The target is the transamidase GatB domain protein from Bacilli, possibly a single domain of it.

Target sequence: MAEEIQGQIDVLKRYMPAQMSEEEVVAIVKETIAEVGASSKADLGKVMGALMPKVKGKADGKLVNTTVQSLLG

Starting antibody Fv, numbered sequentially along each chain: VH: QVQLQQSGGGLVQPGGSMKIFCAASGFTKIPEEMDWVRQSPEKGLEWVAEIYDFEDYVETYYAESVKGRFTITRDDSKSRMSLQMNSLRAEDTGIYYCSGDENDEDYWGQGTTVTVSS VL: DIQLTQTPLSLPVSLGDQASISCRSSQSLLLLGLENLLHWYLQKPGQSPKLLIYKASNRASGVPDRFSGSGSGTDFTLKISSVEAEDLGVYFCSQDKYDPTFGGGTKLEIK

This is the structural model for those sequences.
């Protein structure tokens, strides 16, 4: 009971109101990478700096970071 | 030889505070991505916190169970990461590992025990 | 949080046997249709975990080729083709597509 309820709360936190989908995150990450001219993980900080104003409060931050690293890798 | 060496830890009462450390040696610079992971018999391996530290960007992430109580910090001048743990609870008891990632290789410290008990 | 369920919890073997360990995720770990962000670790007694397989199927540096990983999405398998004494310990899967989580572990031990 308590563990199931906590699991439901955890899922809801990932899907907060106005939460971007994985597809939307991927799209905005690709756009931002192109915008700043990033080409490798050495550019991760540059990408994250430009990206965070666009996604803060709208997307899972860990998923955003993971997506950037995967695309720059 | 590249390695992560941990220090700190020990016994603390509930509600207390403790700081633990992870020193990088043999690295040109400490890894840009570093984590704290803890292990207990009751919960197994449990991620605690992560820091990304790139030249122009620093971001930290925390597990929900420690958010607001724990703070991860790094000091590049000392090649060291630390975890400040406040408002400690019995369920924070465990072995704390630091880990880092460099050149597709995974590095873990030796672990330090934190015991939160009256 | 993403739940990772490992089976079996204990796997007794004889040296030279094949071993197979399963990890099932509550959500897909496939990112971009390209990468599965599922990793395997071995923790030997008294030691910290050590990376064995990353991104479902890639062996970490220095890992013998008797270790292999497979699977995609939600179902993943670690295989050891011929168990050696140095392989004994606890195996964990982990994911870092989201906030990192770990499986409960599989203890590989001599029967």
């Amino acid at each position: 009971m308590a563990e199931e309820i906590q699991g439901q709360i955890d899922v809801l936190k990932r899907y907060m109101p106005a939460q971007m989908s994985e597809e939307e995150v991927v799209a905005i990450v690709k756009e931002t990478i192109a915008e700043v001219g990033a080409s490798s993980k050495a550019d991760l900080g540059k990408v994250m700096g430009a990206l965070m104003p666009k996604v803060k409060g709208k997307a899972d931050g860990k998923l955003v970071n993971t997506t950037v690293q995967s695309l720059l890798g | 030889q590249v390695q992560l060496q941990q220090s700190g830890g020990g016994l603390v009462q509930p509600g207390g505070s403790m700081k633990i450390f992870c020193a990088a040696s043999g690295f040109t610079k400490i890894p840009e991505e570093m984590d704290w992971v803890r292990q207990s018999p009751e919960k197994g391996l449990e991620w605690v916190a992560e820091i990304y530290d790139f030249e122009d960007y620093v971001e930290t992430y925390y597990a929900e169970s420690v958010k607001g109580r724990f703070t991860i910090t790094r000091d590049d001048s000392k090649s060291r990461m630390s975890l400040q743990m406040n408002s400690l609870r019995a369920e924070d008891t465990g072995i704390y590992y630091c880990s880092g990632d460099e050149n597709d290789e995974d590095y873990w410290g030796q672990g330090t025990t934190v015991t939160v008990s009256s | 949080d993403i739940q990772l369920t490992q089976t079996p919890l204990s796997l007794p073997v004889s040296l030279g046997d094949q071993a197979s360990i399963s990890c099932r995720s509550s959500q897909s770990l496939l990112l971009l249709g390209l990468e599965n962000l599922l990793h395997w670790y071995l923790q030997k007694p008294g030691q910290s975990p050590k990376l064995l397989i990353y991104k479902a199927s890639n062996r970490a540096s220095g890992v013998p080729d008797r270790f292999s990983g497979s699977g995609s999405g939600t179902d993943f398998t670690l295989k050891i083709s011929s168990v050696e004494a140095e392989d004994l310990g606890v195996y964990f899967c982990s994911q870092d597509k989201y906030d990192p989580t770990f499986g409960g572990g599989t203890k590989l031990e001599i029967k």

Nothing here was measured; all structures and outcomes are predictions.

In the light-chain Lys97→His + Pro100→Ile design, predicted recognition of the target was poorer than in the parent, the starting antibody. In CDR-L3, Lys97 had formed a salt bridge with target Glu22, lain against Leu63 and made a backbone hydrogen bond to Thr66, while Pro100 had rested on target Lys62. The variant could not be placed reliably. Losing the charge pair or the proline's rigidity may have been responsible.

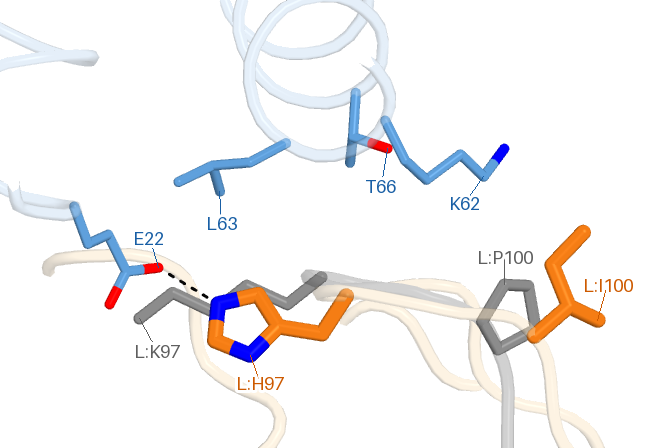
Light-chain Lys97→His + Pro100→Ile near target Glu22, Lys62, Leu63 and Thr66, with old side chains gray, new ones orange and target residues blue. Throughout, dashed lines are the polar contacts of just the one model drawn; the text goes by what most predictions agree on, which may be fewer bonds.

The modelled interface for heavy-chain Tyr57→Val + light-chain Glu35→Leu was about as good as the parent's, which was retained. In CDR-H2, Tyr57 had covered target Gly45, Met48 and Met52. The smaller valine missed Met52, but heavy-chain Glu59 now touched it, perhaps compensating. In CDR-L1, Leu35 replaced a hydrogen bond to target Ser70 with packing.

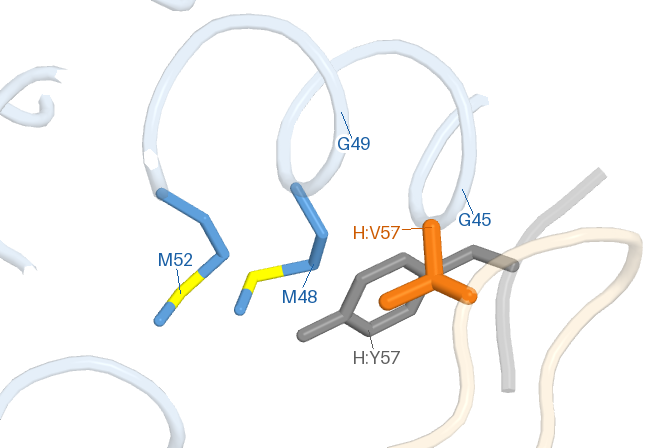
Heavy-chain Tyr57→Val beside target Gly45, Met48, Gly49 and Met52.

Heavy-chain Tyr57→Phe + light-chain Leu31→Glu disfavored predicted binding, and the pose was uncertain. Phenylalanine kept the ring that had covered the target's glycine and methionine patch. The more drastic change was in CDR-L1, where Leu31 had packed against target Thr66. A carboxylate there may have been poorly accommodated near target Glu22.

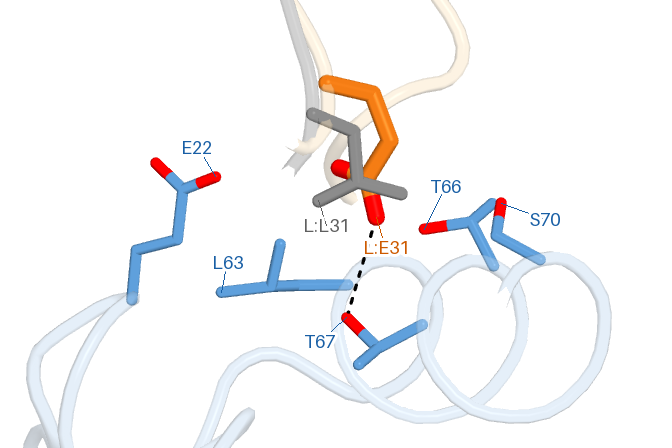
Light-chain Leu31→Glu among target Glu22, Leu63, Thr66, Thr67 and Ser70.

After light-chain Leu37→Thr + Lys97→Pro, modelled binding moved sharply downward, with no dependable pose. Both original residues had contacted target Thr66. Threonine offered less nonpolar reach from CDR-L1, while proline removed the charge facing target Glu22 and constrained the CDR-L3 backbone. Weakening neighboring contacts together may explain the large loss.

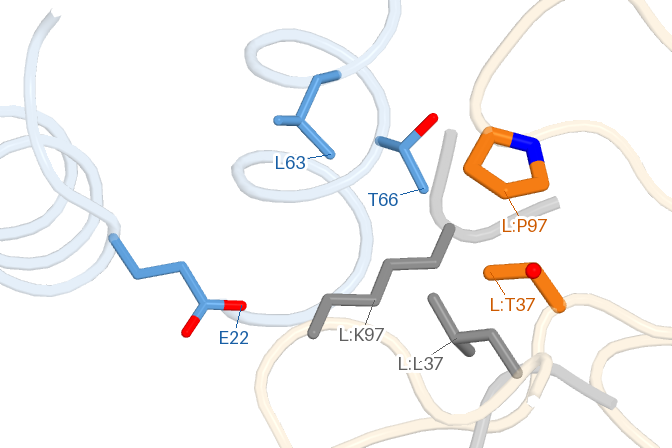
Light-chain Leu37→Thr + Lys97→Pro near target Glu22, Leu63 and Thr66.

According to the prediction, the heavy-chain Tyr57→Trp + light-chain Leu31→Asn design bound worse than the parent. Its placement was too uncertain to assign contacts. Tryptophan might have crowded the target's methionine patch, but this was also another replacement of Leu31, suggesting that its nonpolar contact with target Thr66 mattered.

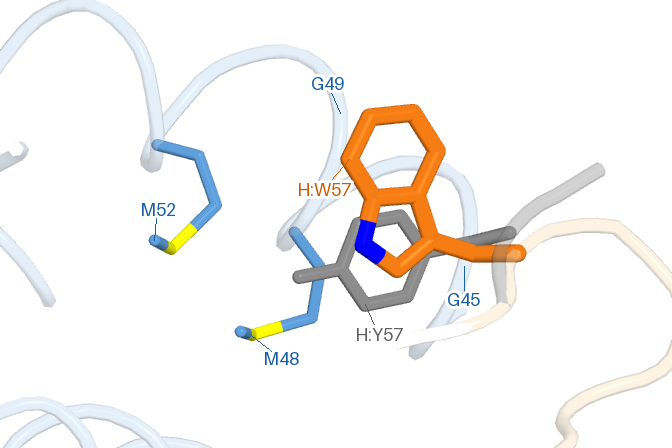
Heavy-chain Tyr57→Trp beside target Gly45, Met48, Gly49 and Met52.

With heavy-chain Glu33→Thr + Tyr52→Asp, predicted recognition roughly equalled the parent's, and neither substitution was kept. In CDR-H2, Tyr52 had hydrogen-bonded to target Lys62 and Asn65 and packed against the latter. Aspartate preserved the Asn65 bond, and heavy-chain Tyr61 gained contact with Lys62, so the ring at 52 appeared dispensable. In CDR-H1, Thr33 gave up only a marginal contact with target Gln69.

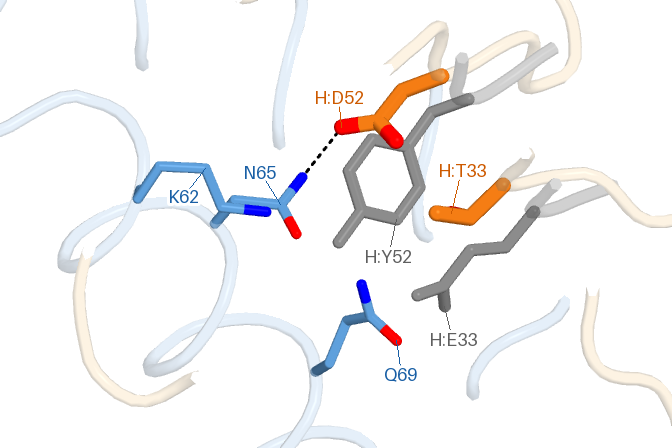
Heavy-chain Glu33→Thr + Tyr52→Asp near target Lys62, Asn65 and Gln69.

The computed interface for light-chain Leu37→Ile + Lys97→Ala was worse than the parent's, and no clear binding mode emerged. Isoleucine kept the nonpolar character that had faced target Thr66, although with a different shape. Alanine could neither pair with target Glu22 nor offer Leu63 a long side chain, making it the likelier cause.

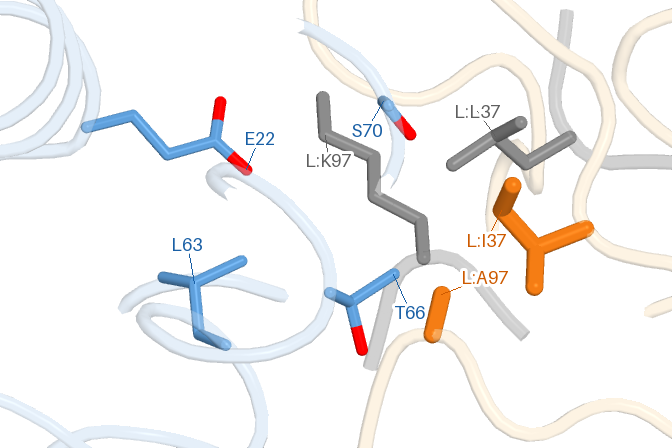
Light-chain Leu37→Ile + Lys97→Ala near target Glu22, Leu63, Thr66 and Ser70.

Heavy-chain Tyr57→Leu + light-chain Asp99→Asn had a roughly neutral influence on predicted binding, so the parent stood. Leu57 held only target Met52, while heavy-chain Phe54 picked up Met48 and heavy-chain Glu59 also reached Met52. Neighboring residues seemed able to share coverage of this nonpolar patch. In CDR-L3, Asn99 grazed target Asp60 as well as the Lys62 that aspartate had brushed.

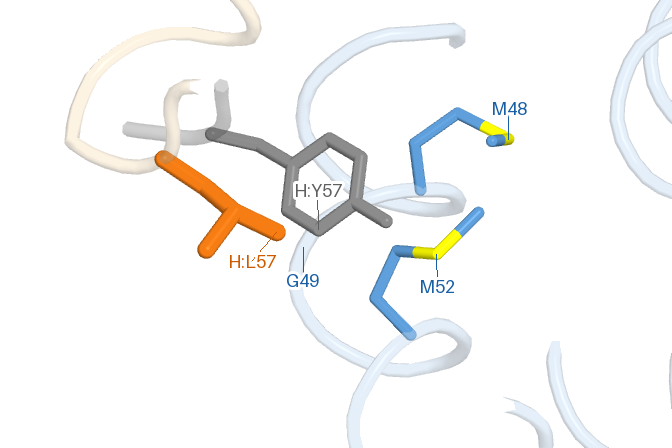
Heavy-chain Tyr57→Leu near target Met48, Gly49 and Met52, with the old binder overlaid on the new pose.

Per the model, binding moved downward after heavy-chain Tyr52→Thr + light-chain Lys97→Glu. Thr52 lost the tyrosine's hydrogen bonds and only skimmed target Asn65. Glu97 kept the backbone bond to target Thr66 but put a negative charge beside Glu22, plausibly turning attraction into repulsion. New contacts, including a hydrogen bond from heavy-chain Glu33 to target Gln69, did not make up the difference.

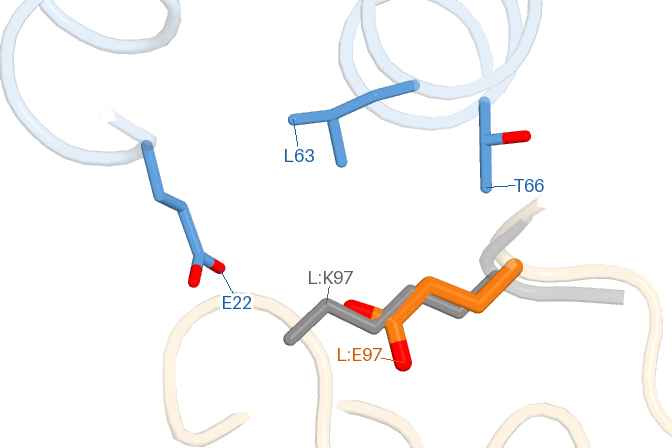
Light-chain Lys97→Glu near target Glu22, Leu63 and Thr66.

The light-chain Leu34→Lys + Asp99→Asn design was predicted to bind better and became the parent. In CDR-L1, Leu34 had made no lasting target contact, and lysine just reached target Ser70. Asn99, like the aspartate, brushed target Lys62. These faint contacts did not explain the gain. Both substitutions made the binder more positive, which may have suited nearby acidic residues, although Asn99 had brought no gain alongside heavy-chain Leu57.

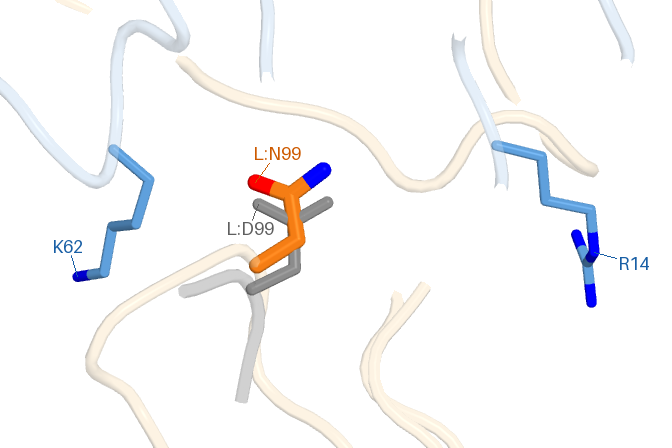
Light-chain Asp99→Asn with target Arg14 and Lys62.

In the heavy-chain Phe54→Met + light-chain Leu31→Arg design, predicted recognition was poorer than in the new parent. In CDR-H2, Met54 kept contact with target Leu44 but lost Gly45. Arg31 packed against target Thr66 and Ser70 and hydrogen-bonded to the Thr66 backbone. Despite other new bonds, those from heavy-chain Tyr52 to target Asn65 and light-chain Lys97 to target Thr66 disappeared, suggesting that the added contacts came at the expense of established ones.

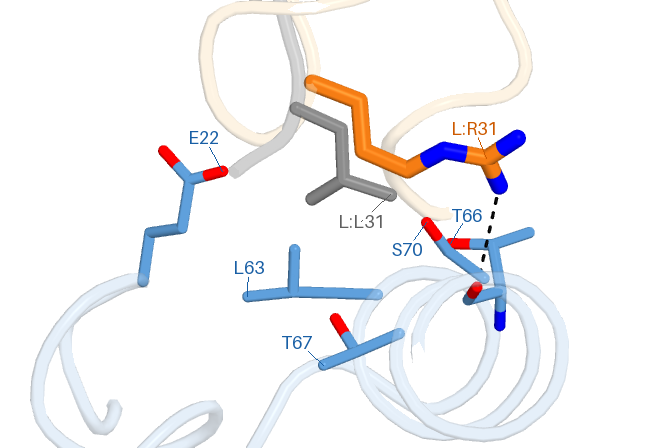
Light-chain Leu31→Arg among target Glu22, Leu63, Thr66, Thr67 and Ser70.

The modelled interface for heavy-chain Glu59→Pro + light-chain Asp96→Tyr was about level with the parent's, and both substitutions were dropped. In CDR-H2, proline gave up a slight contact with target Met52. In CDR-L3, Asp96 had lightly touched target Lys62 and Thr66 in this parent, whereas tyrosine lay against Lys62. Small gains and losses may have cancelled.

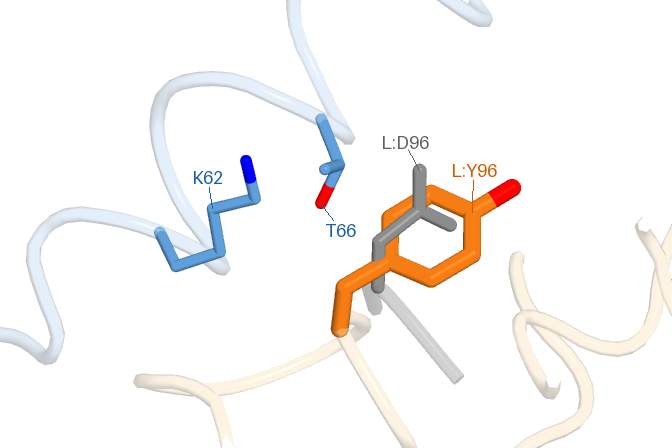
Light-chain Asp96→Tyr near target Lys62 and Thr66.

Heavy-chain Tyr52→Lys + light-chain Tyr98→Phe disfavored binding in the model. Lys52 preserved the hydrogen bond and packing with target Asn65, but placed a positive charge near target Lys62, formerly a hydrogen-bond partner. In CDR-L3, Phe98 kept contact with target Leu63 and added Asp60. Repulsion between the lysines was the more plausible cause.

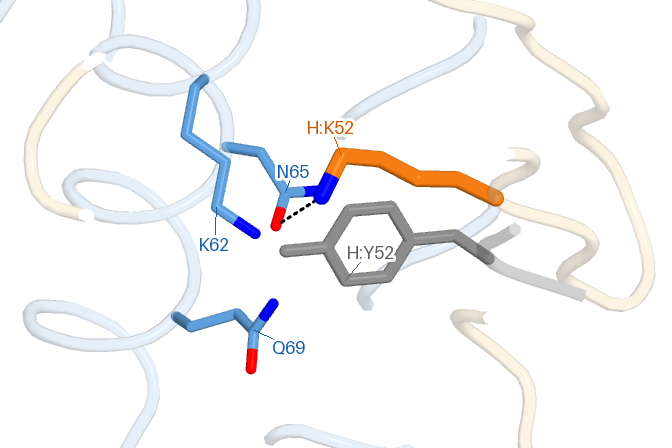
Heavy-chain Tyr52→Lys near target Lys62, Asn65 and Gln69.

After light-chain Leu30→Arg + Asn99→His, predicted binding moved neither up nor down appreciably, leaving the parent in place. In CDR-L1, Arg30 only grazed target Glu22, as leucine had. His99 exchanged a faint contact with target Lys62 for hydrogen bonds to Asp60, and heavy-chain Glu59 formed a salt bridge with target Lys56. These gains were apparently offset by lost bonds from heavy-chain Tyr52 to target Lys62 and Asn65, and from light-chain Lys97 to target Thr66.

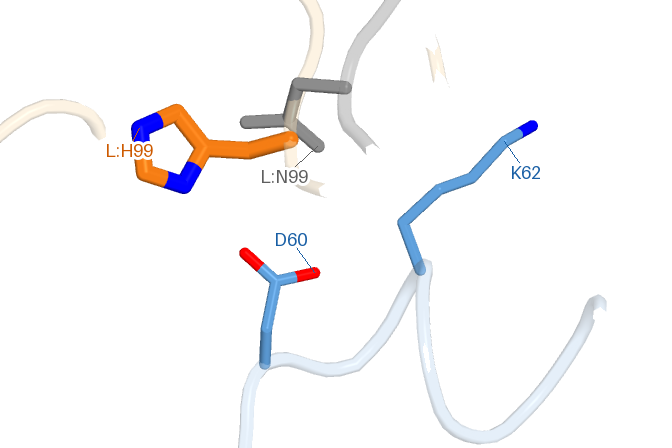
Light-chain Asn99→His near target Asp60 and Lys62.

According to the prediction, the heavy-chain Tyr52→Asp + light-chain Leu37→Tyr design bound better, and it became the parent. Asp52 again kept only the hydrogen bond to target Asn65. Tyr37 packed against target Thr66, which leucine had hardly reached in the preceding parent. On the heavy chain, Glu33 bonded to target Gln69, Glu50 packed against target Lys62 and Glu59 paired with target Lys56. Asp52 had appeared in a neutral design, hinting at a benefit from the larger ring at 37, but neither substitution was tested alone.

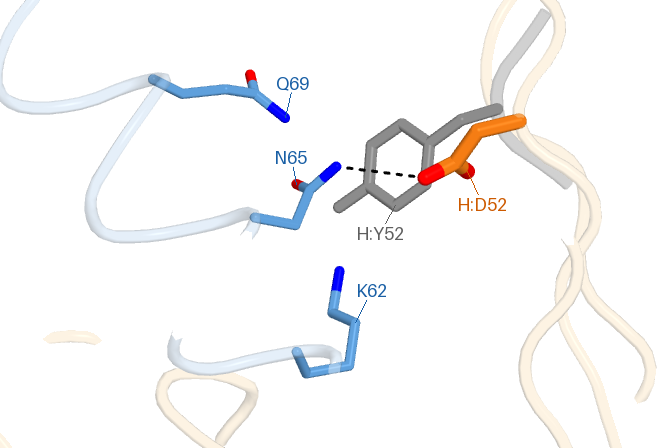
Heavy-chain Tyr52→Asp near target Lys62, Asn65 and Gln69.

With heavy-chain Phe54→Lys + Glu59→Arg, predicted recognition was about equal to the parent's, and the pair was not adopted. Lys54 largely lost the phenylalanine's contact with target Leu44. Arg59 gave up the salt bridge to target Lys56 but reached Leu44 and hydrogen-bonded to Asn65. Heavy-chain Glu55 gained packing against target Lys41 and Leu44, while contacts with target Gly49, Thr66 and Gln69 were lost elsewhere, suggesting an even trade.

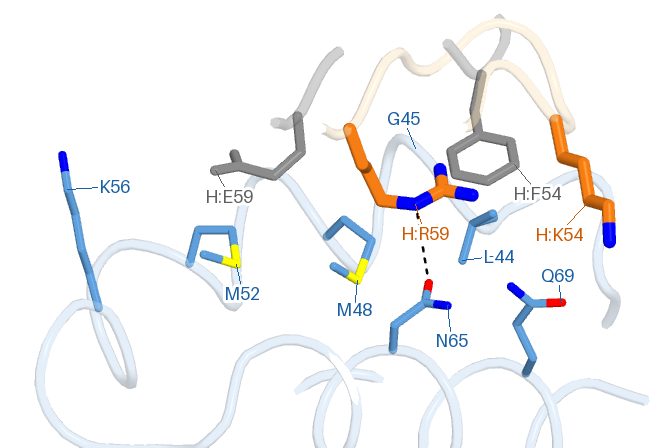
Heavy-chain Phe54→Lys + Glu59→Arg among target Leu44, Gly45, Met48, Met52, Lys56, Asn65 and Gln69.

The computed interface for heavy-chain Asp53→Lys + Glu55→Asp was better than the parent's, and both substitutions were kept. Neither CDR-H2 position had held a steady target contact. Afterwards Lys53 still had none, and Asp55 merely brushed target Ala42. Direct contacts did not account for the gain, which may have reflected the shape or charge balance of this acidic loop.

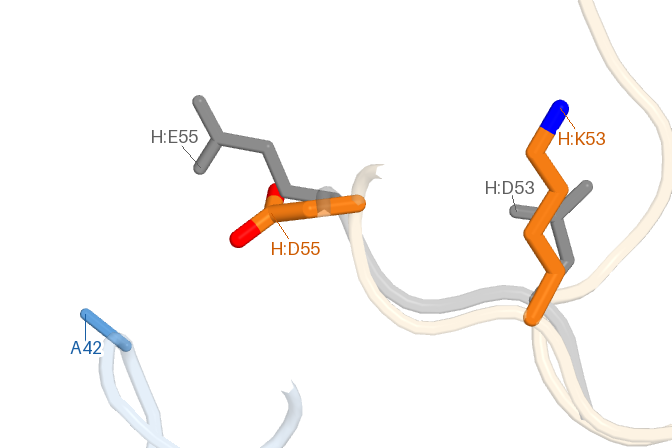
Heavy-chain Asp53→Lys + Glu55→Asp near target Ala42.

That design was the best overall, with a confidently modelled interface and a large predicted improvement over the start. It carried heavy-chain Tyr52→Asp + Asp53→Lys + Glu55→Asp and light-chain Leu34→Lys + Leu37→Tyr + Asp99→Asn.

Final sequence: VH: QVQLQQSGGGLVQPGGSMKIFCAASGFTKIPEEMDWVRQSPEKGLEWVAEIDKFDDYVETYYAESVKGRFTITRDDSKSRMSLQMNSLRAEDTGIYYCSGDENDEDYWGQGTTVTVSS VL: DIQLTQTPLSLPVSLGDQASISCRSSQSLLLLGKENYLHWYLQKPGQSPKLLIYKASNRASGVPDRFSGSGSGTDFTLKISSVEAEDLGVYFCSQDKYNPTFGGGTKLEIK

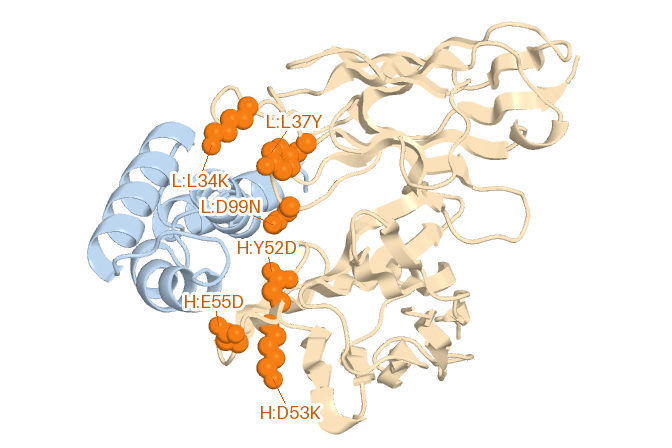
The final complex, with the target pale blue, the binder pale orange and side chains that differ from the start as orange spheres.

On the light chain, the predictions favored lysine at 97, pairing with target Glu22 and contacting Leu63 and Thr66. They also favored nonpolar packing: Leu31 and Tyr37 against target Thr66, Leu32 against target Val26 and Leu71, and Tyr98 against target Asp60 and Leu63. In the final model, light-chain Lys34 hydrogen-bonded to the backbone of target Ser70, while Asp96 and Asn99 made backbone hydrogen bonds with target Thr66 and Asp60, respectively.

On the heavy chain, the favored arrangement placed acidic Glu50 and Glu59 opposite target Lys62 and Lys56, and Glu33 opposite target Gln69. Heavy-chain Phe54, Tyr57 and framework Tyr61 covered target Leu44, the Gly45 to Met52 patch and Gly61, respectively. Smaller aliphatic residues were tolerated at heavy-chain 57, and aspartate served at 52.

The predictions argued against replacing light-chain Lys97, putting polar or charged residues at light-chain 31, or placing like charges near target Glu22 or Lys62. Each of these warnings came from paired substitutions, so individual contributions remained inferences.